# Nanobody mutations against a Novosphingobium antibiotic biosynthesis monooxygenase

Target, antibiotic biosynthesis monooxygenase from Novosphingobium: MLLVIGHLRFPAGARAGVLAALAEITRETRAEPGCLFYDFAEDVLEPDCFRVSEGWRDAEALRGHWASAHMDRFRAAREALGMSERVVTLYETAGPTEI

Starting nanobody, numbered sequentially: QVQLVESGGGLVQAGGSLRLSCAASGRTSSIRATGWFRQAQGKEREFVATIIFRLKLTYYTNSVKGRFTISRDDATNTVYLQMNSLKPEDTAIYYCAALTNPVGIIIDPEGGYDYWGQGTQVTVSS

In silico complex, binder last:
């Protein structure tokens, strides 16, 4: 199982366009084979920061996502919206542990 | 200490192909990923492609997807960028970079590279 954890930052004036773009990529990505979860959330303290959490079954699933047409459109959209920061990190995990 | 040396740049006509090489030396066992970046005259350096070694996972910027292929030869510690269907817009200095993050498998495919080569010029004429 692969995890992708991070955040994106946008100018304050872009918020409405950002939310629309994030809703679209979220909807399409959740329908992908091997997507375990795909979530964006606003940071409670930083209004320009949108946090992302992704779960992928394996590297093939994540490769398919990165190559997808909806990711191509999202990369263009986030550039047009003036994305000022993108920090994401890929973690390889043994999978969930029951608590 | 990781040292990176690019080669394979040159002048090519639009529609042509080139293969860039990134040869690594020094503490090469610490390298987790190798990326290619490019800088056109008067522009900021931009991400092109990366390969994450352990996962054999490749990632490309939109403008090169389907035309460029990044690959690795484990035996020679060499990473390649096969550039097909070259366009004048691909003209730039191409840099390879190594990510050596010492903590687990934490990899940012577009950033966080610790070591950089000196670059190789690619010029695509119309």
């Amino acid at each position: 199982m692969l995890l992708v954890i991070g955040h994106l930052r946008f100018p304050a004036g872009a918020r409405a366009g950002v939310l629309a773009a994030l809703a679209e990529i979220t909807r399409e990505t959740r329908a992908e084979p091997g997507c375990l979860f795909y979530d964006f959330a606003e940071d409670v303290l930083e209004p320009d920061c949108f946090r992302v959490s992704e779960g992928w079954r394996d590297a093939e699933a994540l490769r398919g996502h990165w190559a997808s047409a909806h990711m191509d459109r999202f990369r263009a959209a986030r550039e047009a919206l003036g994305m000022s920061e993108r920090v994401v990190t890929l973690y390889e995990t043994a999978g969930p542990t029951e608590i | 200490q990781v040292q990176l040396v690019e080669s394979g740049g040159g002048l090519v006509q639009a529609g042509g192909s080139l293969r860039l090489s990134c040869a690594a030396s020094g503490r090469t066992s610490s390298i987790r990923a190798t990326g290619w970046f490019r800088q056109a005259q008067g522009k900021e350096r931009e991400f092109v492609a990366t390969i994450i070694f352990r996962l054999k996972l490749t990632y490309y910027t939109n403008s090169v997807k389907g035309r460029f292929t990044i690959s690795r030869d484990d035996a020679t510690n060499t990473v390649y960028l096969q550039m097909n269907s070259l366009k004048p817009e691909d003209t730039a200095i191409y840099y390879c970079a190594a990510l050596t993050n010492p903590v687990g498998i934490i990899i940012d495919p577009e950033g966080g590279y610790d070591y950089w080569g000196q670059g190789t010029q690619v010029t695509v004429s119309s």

All structures and binding effects described here are computed, not measured.

## 1. Binder positions 52 and 57

Incorporating valine in place of Ile52 and tryptophan in place of Leu57 is predicted to reduce affinity sharply. In the starting design, which remains the template, CDR2's Leu57 packs against the target helix at Ala59, Leu62, Arg63 and Trp66, while Ile52 grazes target Trp66 and Leu90. The mutant has no reliable pose, so contacts cannot apportion the loss.

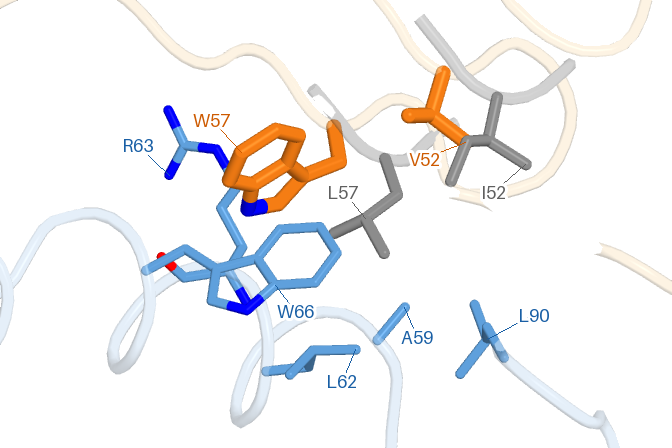
Trp57 and Val52 near target Ala59, Arg63, Trp66 and Leu90, with old side chains gray, new ones orange and target residues blue. Only one of the repeated predictions is pictured each time, with dashes for its possible hydrogen bonds; some don't hold up in repeat predictions, and the text doesn't count them.

## 2. Binder positions 107 and 109

With leucine in place of Ile107 and asparagine in place of Pro109, the modelled nanobody may well bind far more tightly, and it becomes the template. Where Ile107 only brushed the target, Leu107 packs on its Trp66 and Val88 and hydrogen-bonds to Val88, backbone to backbone. Asn109 lightly touches target Arg86 and Val87, while binder Tyr59 leaves target Arg75. Together, the mutations probably let CDR3 settle along the target strand.

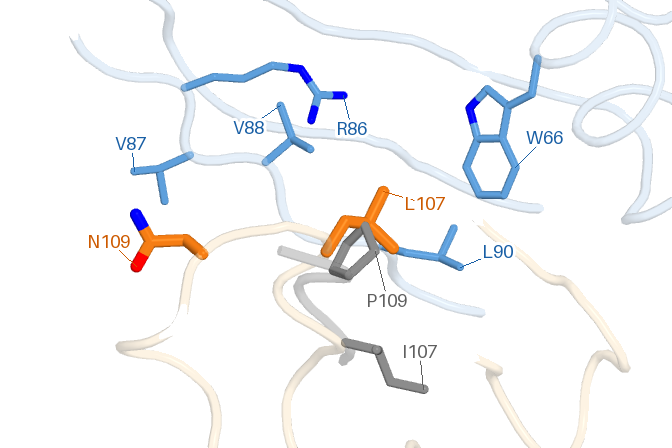
Leu107 and Asn109 by target Trp66, Arg86, Val87 and Val88, with the old binder laid onto the new pose.

## 3. Binder position 59

The mutant with leucine in place of Tyr59 is predicted to be about as good a binder as the template, which stays. Leucine keeps the packing on target Trp66 but cannot make tyrosine's hydrogen bond to target Arg86. That bond seems dispensable, or is offset by a new one from binder Asn109 to the Arg86 backbone.

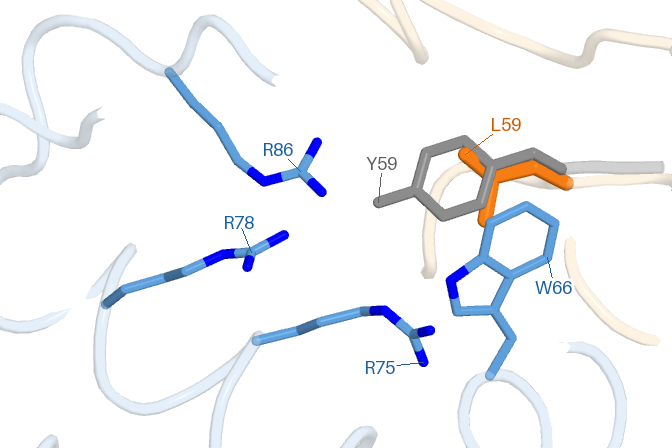
Leucine in place of Tyr59, near target Trp66, Arg75 and Arg86.

## 4. Binder positions 57 and 108

For isoleucine in place of Leu57 with tyrosine in place of Asp108, the computed outcome is much looser binding. Ile57 loses target Arg63, and Tyr108 trades a salt bridge with target Arg86 for a hydrogen bond and packing. Binder Lys65 also loses its salt bridge to target Asp72. Either mutation could be responsible, and neither is kept.

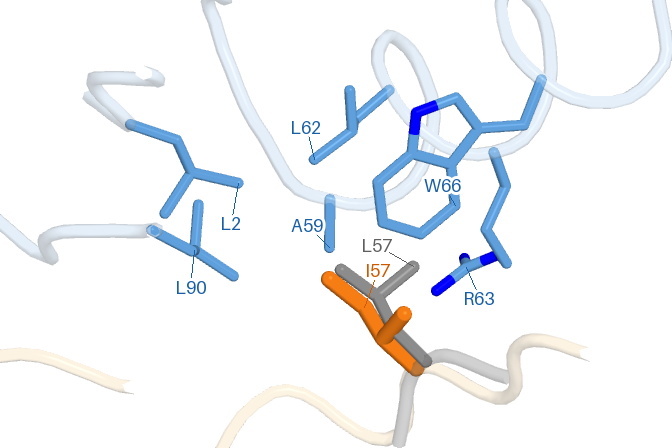
Isoleucine in place of Leu57, near target Ala59, Arg63 and Trp66.

## 5. Binder positions 55 and 108

Introducing arginine in place of Leu55 and tryptophan in place of Asp108 is expected to cut affinity severely. No dependable pose emerges, and the template stands. The pair removes both a leucine that packs on target Leu2 and Glu92 and the charge that pairs with target Arg86.

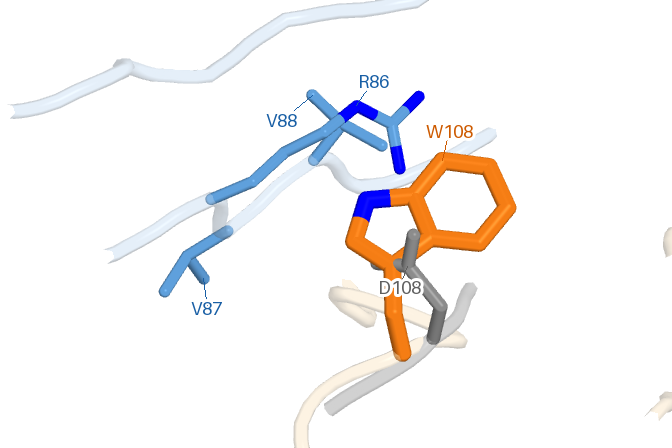
Tryptophan in place of Asp108, laid onto the earlier pose beside target Arg86, Val87 and Val88.

## 6. Binder position 104

Taken alone, leucine in place of Gly104 gives weaker predicted binding than the template and is dropped. Glycine skims target Thr89, Leu90 and Tyr91. Leucine packs on Thr89, but binder Lys56 loses its backbone hydrogen bond to target Arg63. Glycine's small size or flexibility may help both loops seat together.

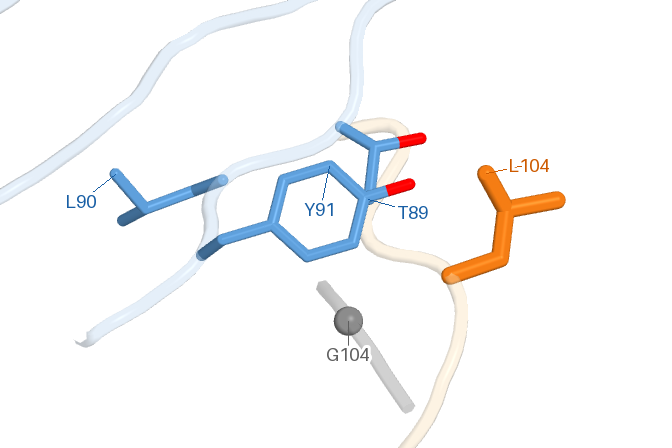
Leucine in place of Gly104, beside target Thr89, Leu90 and Tyr91.

## 7. Binder positions 55 and 108

With valine in place of Leu55 and asparagine in place of Asp108, the mutant is a worse predicted binder, so the template stays. The shorter valine reaches target Glu92 but no longer Leu2. Neutral Asn108 hydrogen-bonds to the target backbone at Arg86 and Val88, giving up the salt bridge. Either loss could matter.

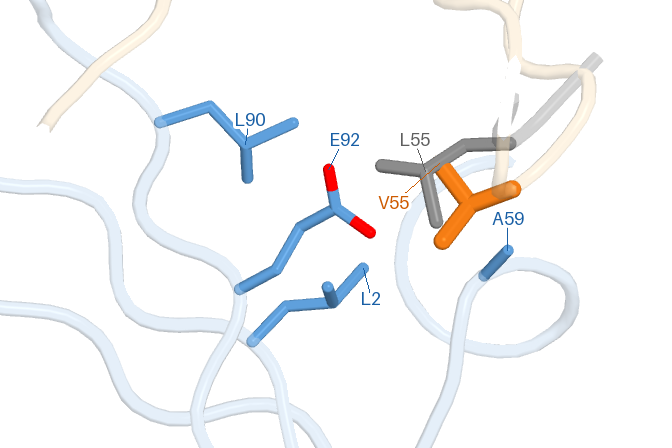
Valine in place of Leu55, near target Leu2, Leu90 and Glu92.

## 8. Binder position 57

For valine in place of Leu57, the prediction is a far looser binder, and leucine is retained. Valine still meets target Trp66 but loses Ala59 and Arg63. Shorter and branched close to the backbone, it apparently cannot span this stretch of helix.

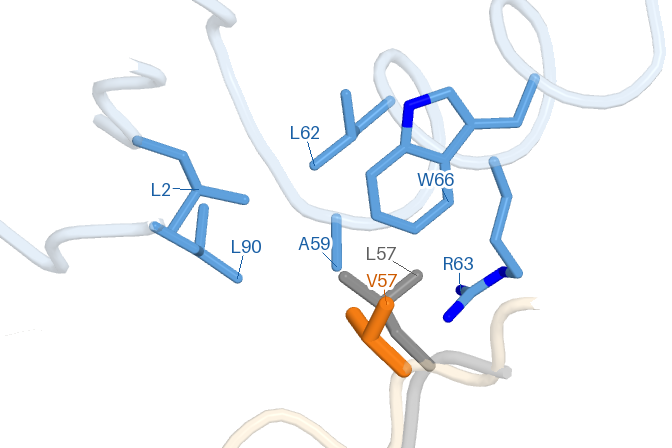
Valine in place of Leu57, facing target Ala59, Arg63 and Trp66.

## 9. Binder positions 54 and 105

Incorporating methionine in place of Arg54 and phenylalanine in place of Ile105 is predicted to reduce affinity, leaving the template unchanged. Uncharged Met54 loses the salt bridge to target Glu92 and finds no lasting contact. Phe105 keeps the backbone bond to target Leu90 and adds packing there, but binder Leu107 comes away from target Val88.

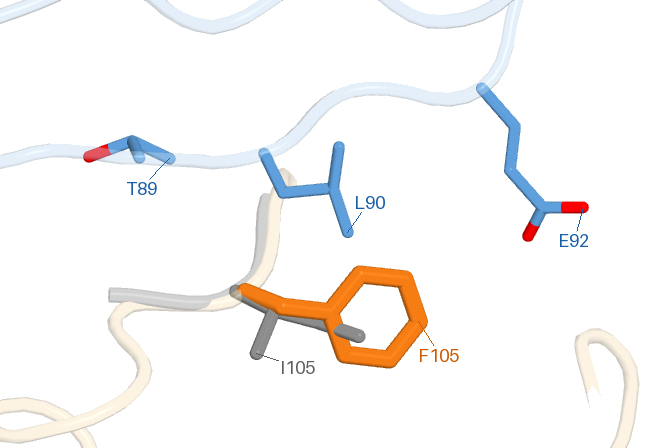
Phenylalanine in place of Ile105, near target Thr89, Leu90 and Glu92.

## 10. Binder positions 104 and 107

With glutamate in place of Gly104 and aspartate in place of Leu107, the modelled mutant may well bind far less tightly, and is set aside. Glu104 makes only glancing contact. Asp107 forms a salt bridge with target Arg86, abandoning Trp66 and Val88, and the backbone bonds to target Val88 and Leu90 vanish. An extra charge pair seems a poor substitute for nonpolar packing and strand pairing.

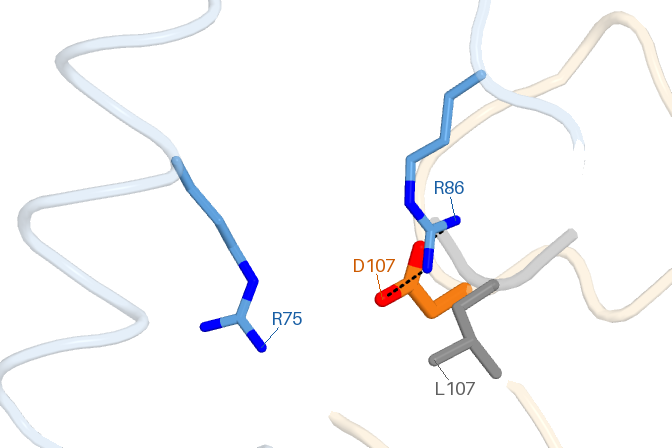
Aspartate in place of Leu107 near target Arg75 and Arg86, with the old binder laid onto the new pose.

## 11. Binder positions 59 and 104

The mutant with glutamine in place of Tyr59 and tyrosine in place of Gly104 is a worse predicted binder than the template, which stays. Gln59 holds target Trp66 but not Arg86. Tyr104 packs on target Thr89 and Tyr91, while binder Ile106 loses Thr89. Bulk at 104 may again be unhelpful, though it is not isolated here.

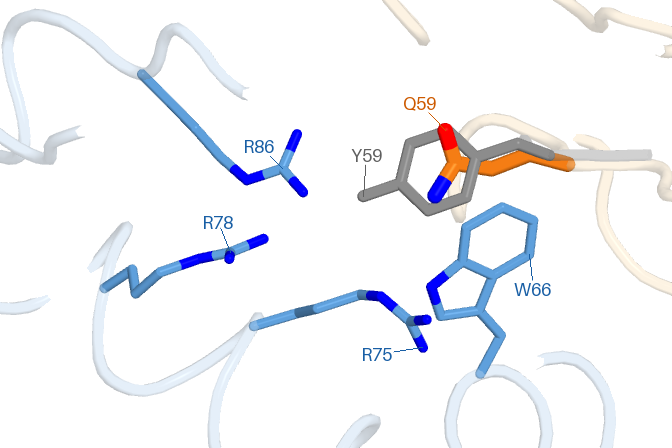
Glutamine in place of Tyr59, near target Trp66, Arg75 and Arg86.

## 12. Binder positions 54 and 57

For lysine in place of both Arg54 and Leu57, the computed outcome is much looser binding, and neither is kept. There is no trustworthy pose to inspect. Lys54 conserves the charge, whereas Lys57 would bring a positive charge to a packing site beside target Arg63, making it the likelier cause.

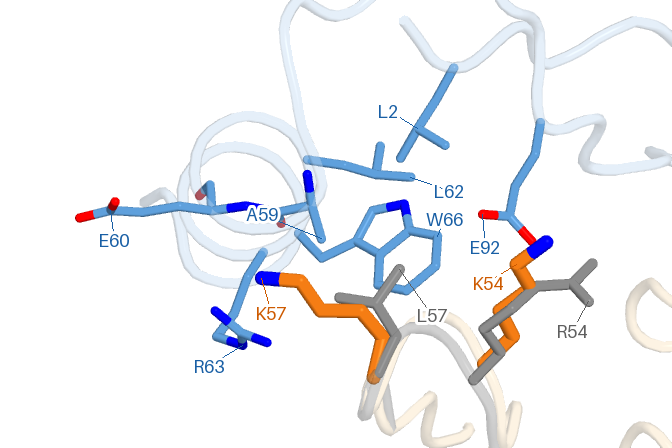
Lys54 and Lys57, laid onto the earlier pose near target Arg63, Trp66 and Glu92.

## 13. Binder position 57

Introducing only tryptophan in place of Leu57 is expected to reduce affinity sharply, so the template stands. As in mutant 1, no convincing pose forms, and this mutation alone suffices for that. The indole is probably too large for leucine's place against target Ala59, Arg63 and Trp66.

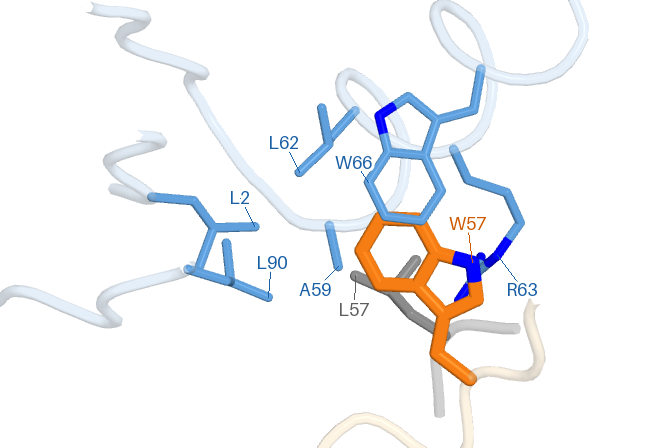
Tryptophan in place of Leu57, near target Ala59, Arg63 and Trp66.

## 14. Binder position 106

Taken alone, methionine in place of Ile106 gives tighter predicted binding, and this mutant becomes the template. Packing moves from target Thr89 to Val87, a nonpolar partner that may suit the longer, flexible side chain. In CDR1, binder Arg32 also gains a salt bridge to target Glu92.

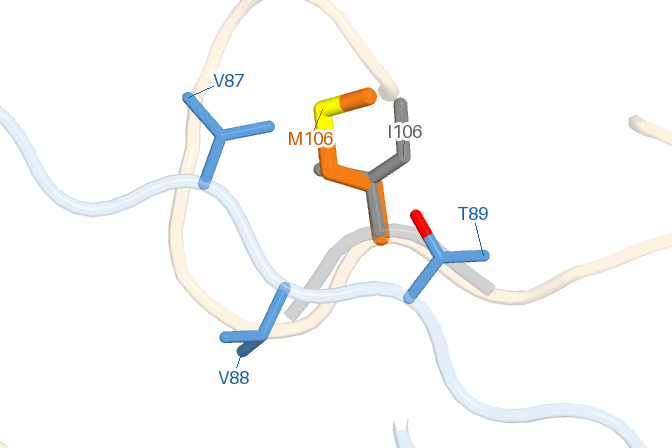
Methionine in place of Ile106, beside target Val87, Val88 and Thr89.

## 15. Binder positions 56 and 105

With aspartate in place of Lys56 and phenylalanine in place of Ile105, the mutant is a worse predicted binder and is not kept. Both positions retain their backbone bonds, to target Arg63 and Leu90 respectively, and Phe105 adds packing on Leu90. The contacts do not explain the decline.

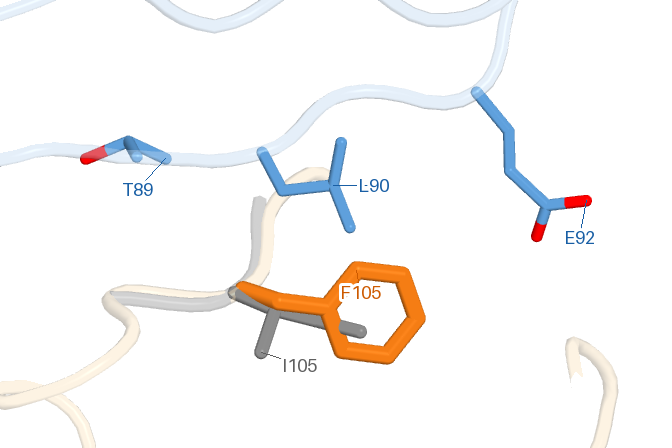
Phenylalanine in place of Ile105, beside target Thr89, Leu90 and Glu92.

## 16. Binder position 109

For leucine in place of Asn109, the prediction is a looser binder, so asparagine stays. Leu109 packs on target Val87, which asparagine only brushed, but binder Met106 loses that same contact. The two nonpolar side chains may compete for it. Binder Lys65 also loses a hydrogen bond to the target's Trp66 backbone.

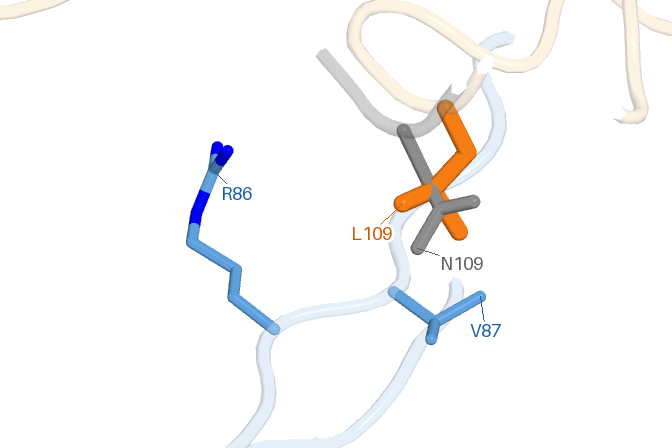
Leucine in place of Asn109, near target Arg86 and Val87.

## 17. Binder positions 58 and 108

Incorporating proline in place of Thr58 and glutamate in place of Asp108 is predicted to boost affinity, making this the template. Pro58, like threonine, hardly touches the target, and Glu108 preserves the salt bridge to target Arg86. Binder Asn109 now bonds to the Arg86 backbone and packs on target Val87, though binder Leu57 loses target Ala59. A stiffer CDR2 or glutamate's longer reach could be responsible.

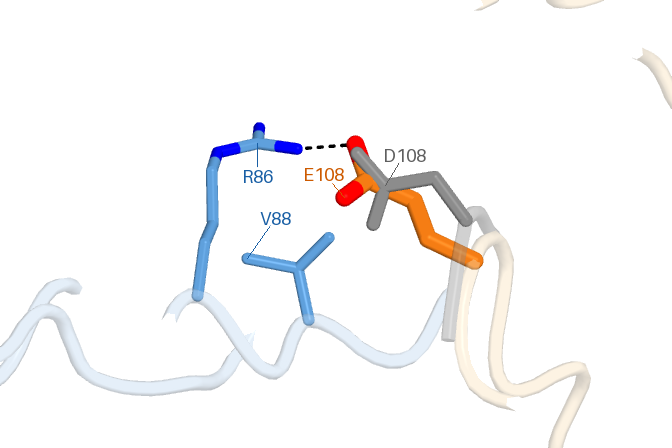
Glutamate in place of Asp108, near target Arg86 and Val88.

## 18. Binder positions 106 and 108

With threonine in place of Met106 and aspartate in place of Glu108, the modelled mutant may well bind less tightly, and the template stays. Thr106 exchanges packing on target Val87 for a hydrogen bond to Thr89, while Asp108 keeps the salt bridge. Binder Leu107 loses target Leu90, and binder Asn109 its bond to the target backbone, suggesting that the shorter pair seats CDR3 less well.

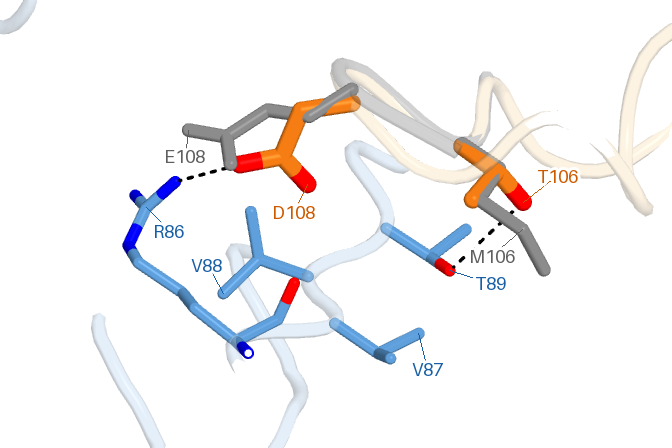
Thr106 and Asp108, along target Arg86, Val87, Val88 and Thr89.

## 19. Binder positions 54 and 106

The mutant with lysine in place of Arg54 and threonine in place of Met106 is a far worse predicted binder, and is discarded. Lys54 still forms the salt bridge with target Glu92. Thr106 merely grazes the strand, and target Val87 loses its packing with both binder 106 and Asn109. This points toward threonine, although lysine may contribute.

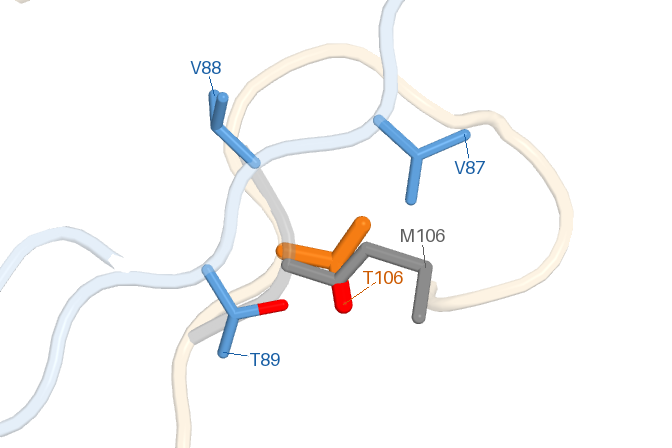
Threonine in place of Met106, near target Val87, Val88 and Thr89.

## The final design and what the target wants

Mutant 17 is the best design overall. It carries Pro58, Met106, Leu107, Glu108 and Asn109, and has a confidently modelled interface and far better predicted binding than the start.

Final sequence: QVQLVESGGGLVQAGGSLRLSCAASGRTSSIRATGWFRQAQGKEREFVATIIFRLKLPYYTNSVKGRFTISRDDATNTVYLQMNSLKPEDTAIYYCAALTNPVGIMLENEGGYDYWGQGTQVTVSS

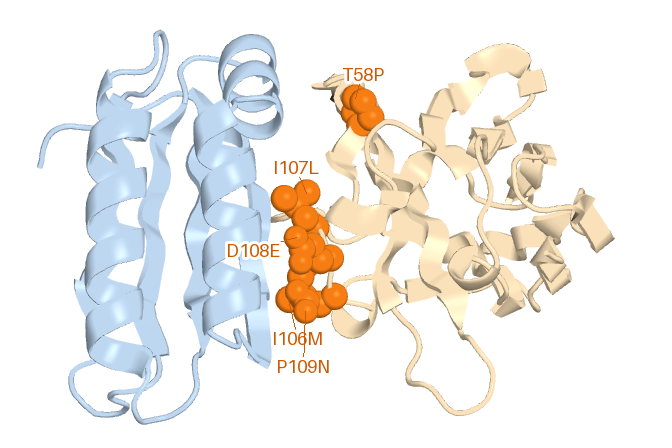
The final complex, with the target pale blue, the binder pale orange and side chains that differ from the start as orange spheres.

The predictions favor a CDR3 that lies along the target strand, with the backbones of binder 105 and 107 bonded to target Leu90 and Val88. They favor leucine at 107 against target Trp66, Val88 and Leu90, methionine at 106 against Val87, an acidic residue at 108 for Arg86, and asparagine over leucine at 109.

In CDR2, they favor leucine at 57 against the target helix, where smaller valine and larger tryptophan both fare badly, and keeping Leu55 against target Leu2. Binder 59 packs on target Trp66 as either tyrosine or leucine. Binder Arg32 and Arg54 pair with target Glu92, and framework Lys65 with target Asp72.

The predictions argue against bulk at binder 104. On evidence from paired mutations only, they also disfavor charge at 57 or 107, phenylalanine at 105, threonine at 106 and a neutral residue at 108. New local contacts often come with losses elsewhere, so the favored side chains are those that keep both loops seated.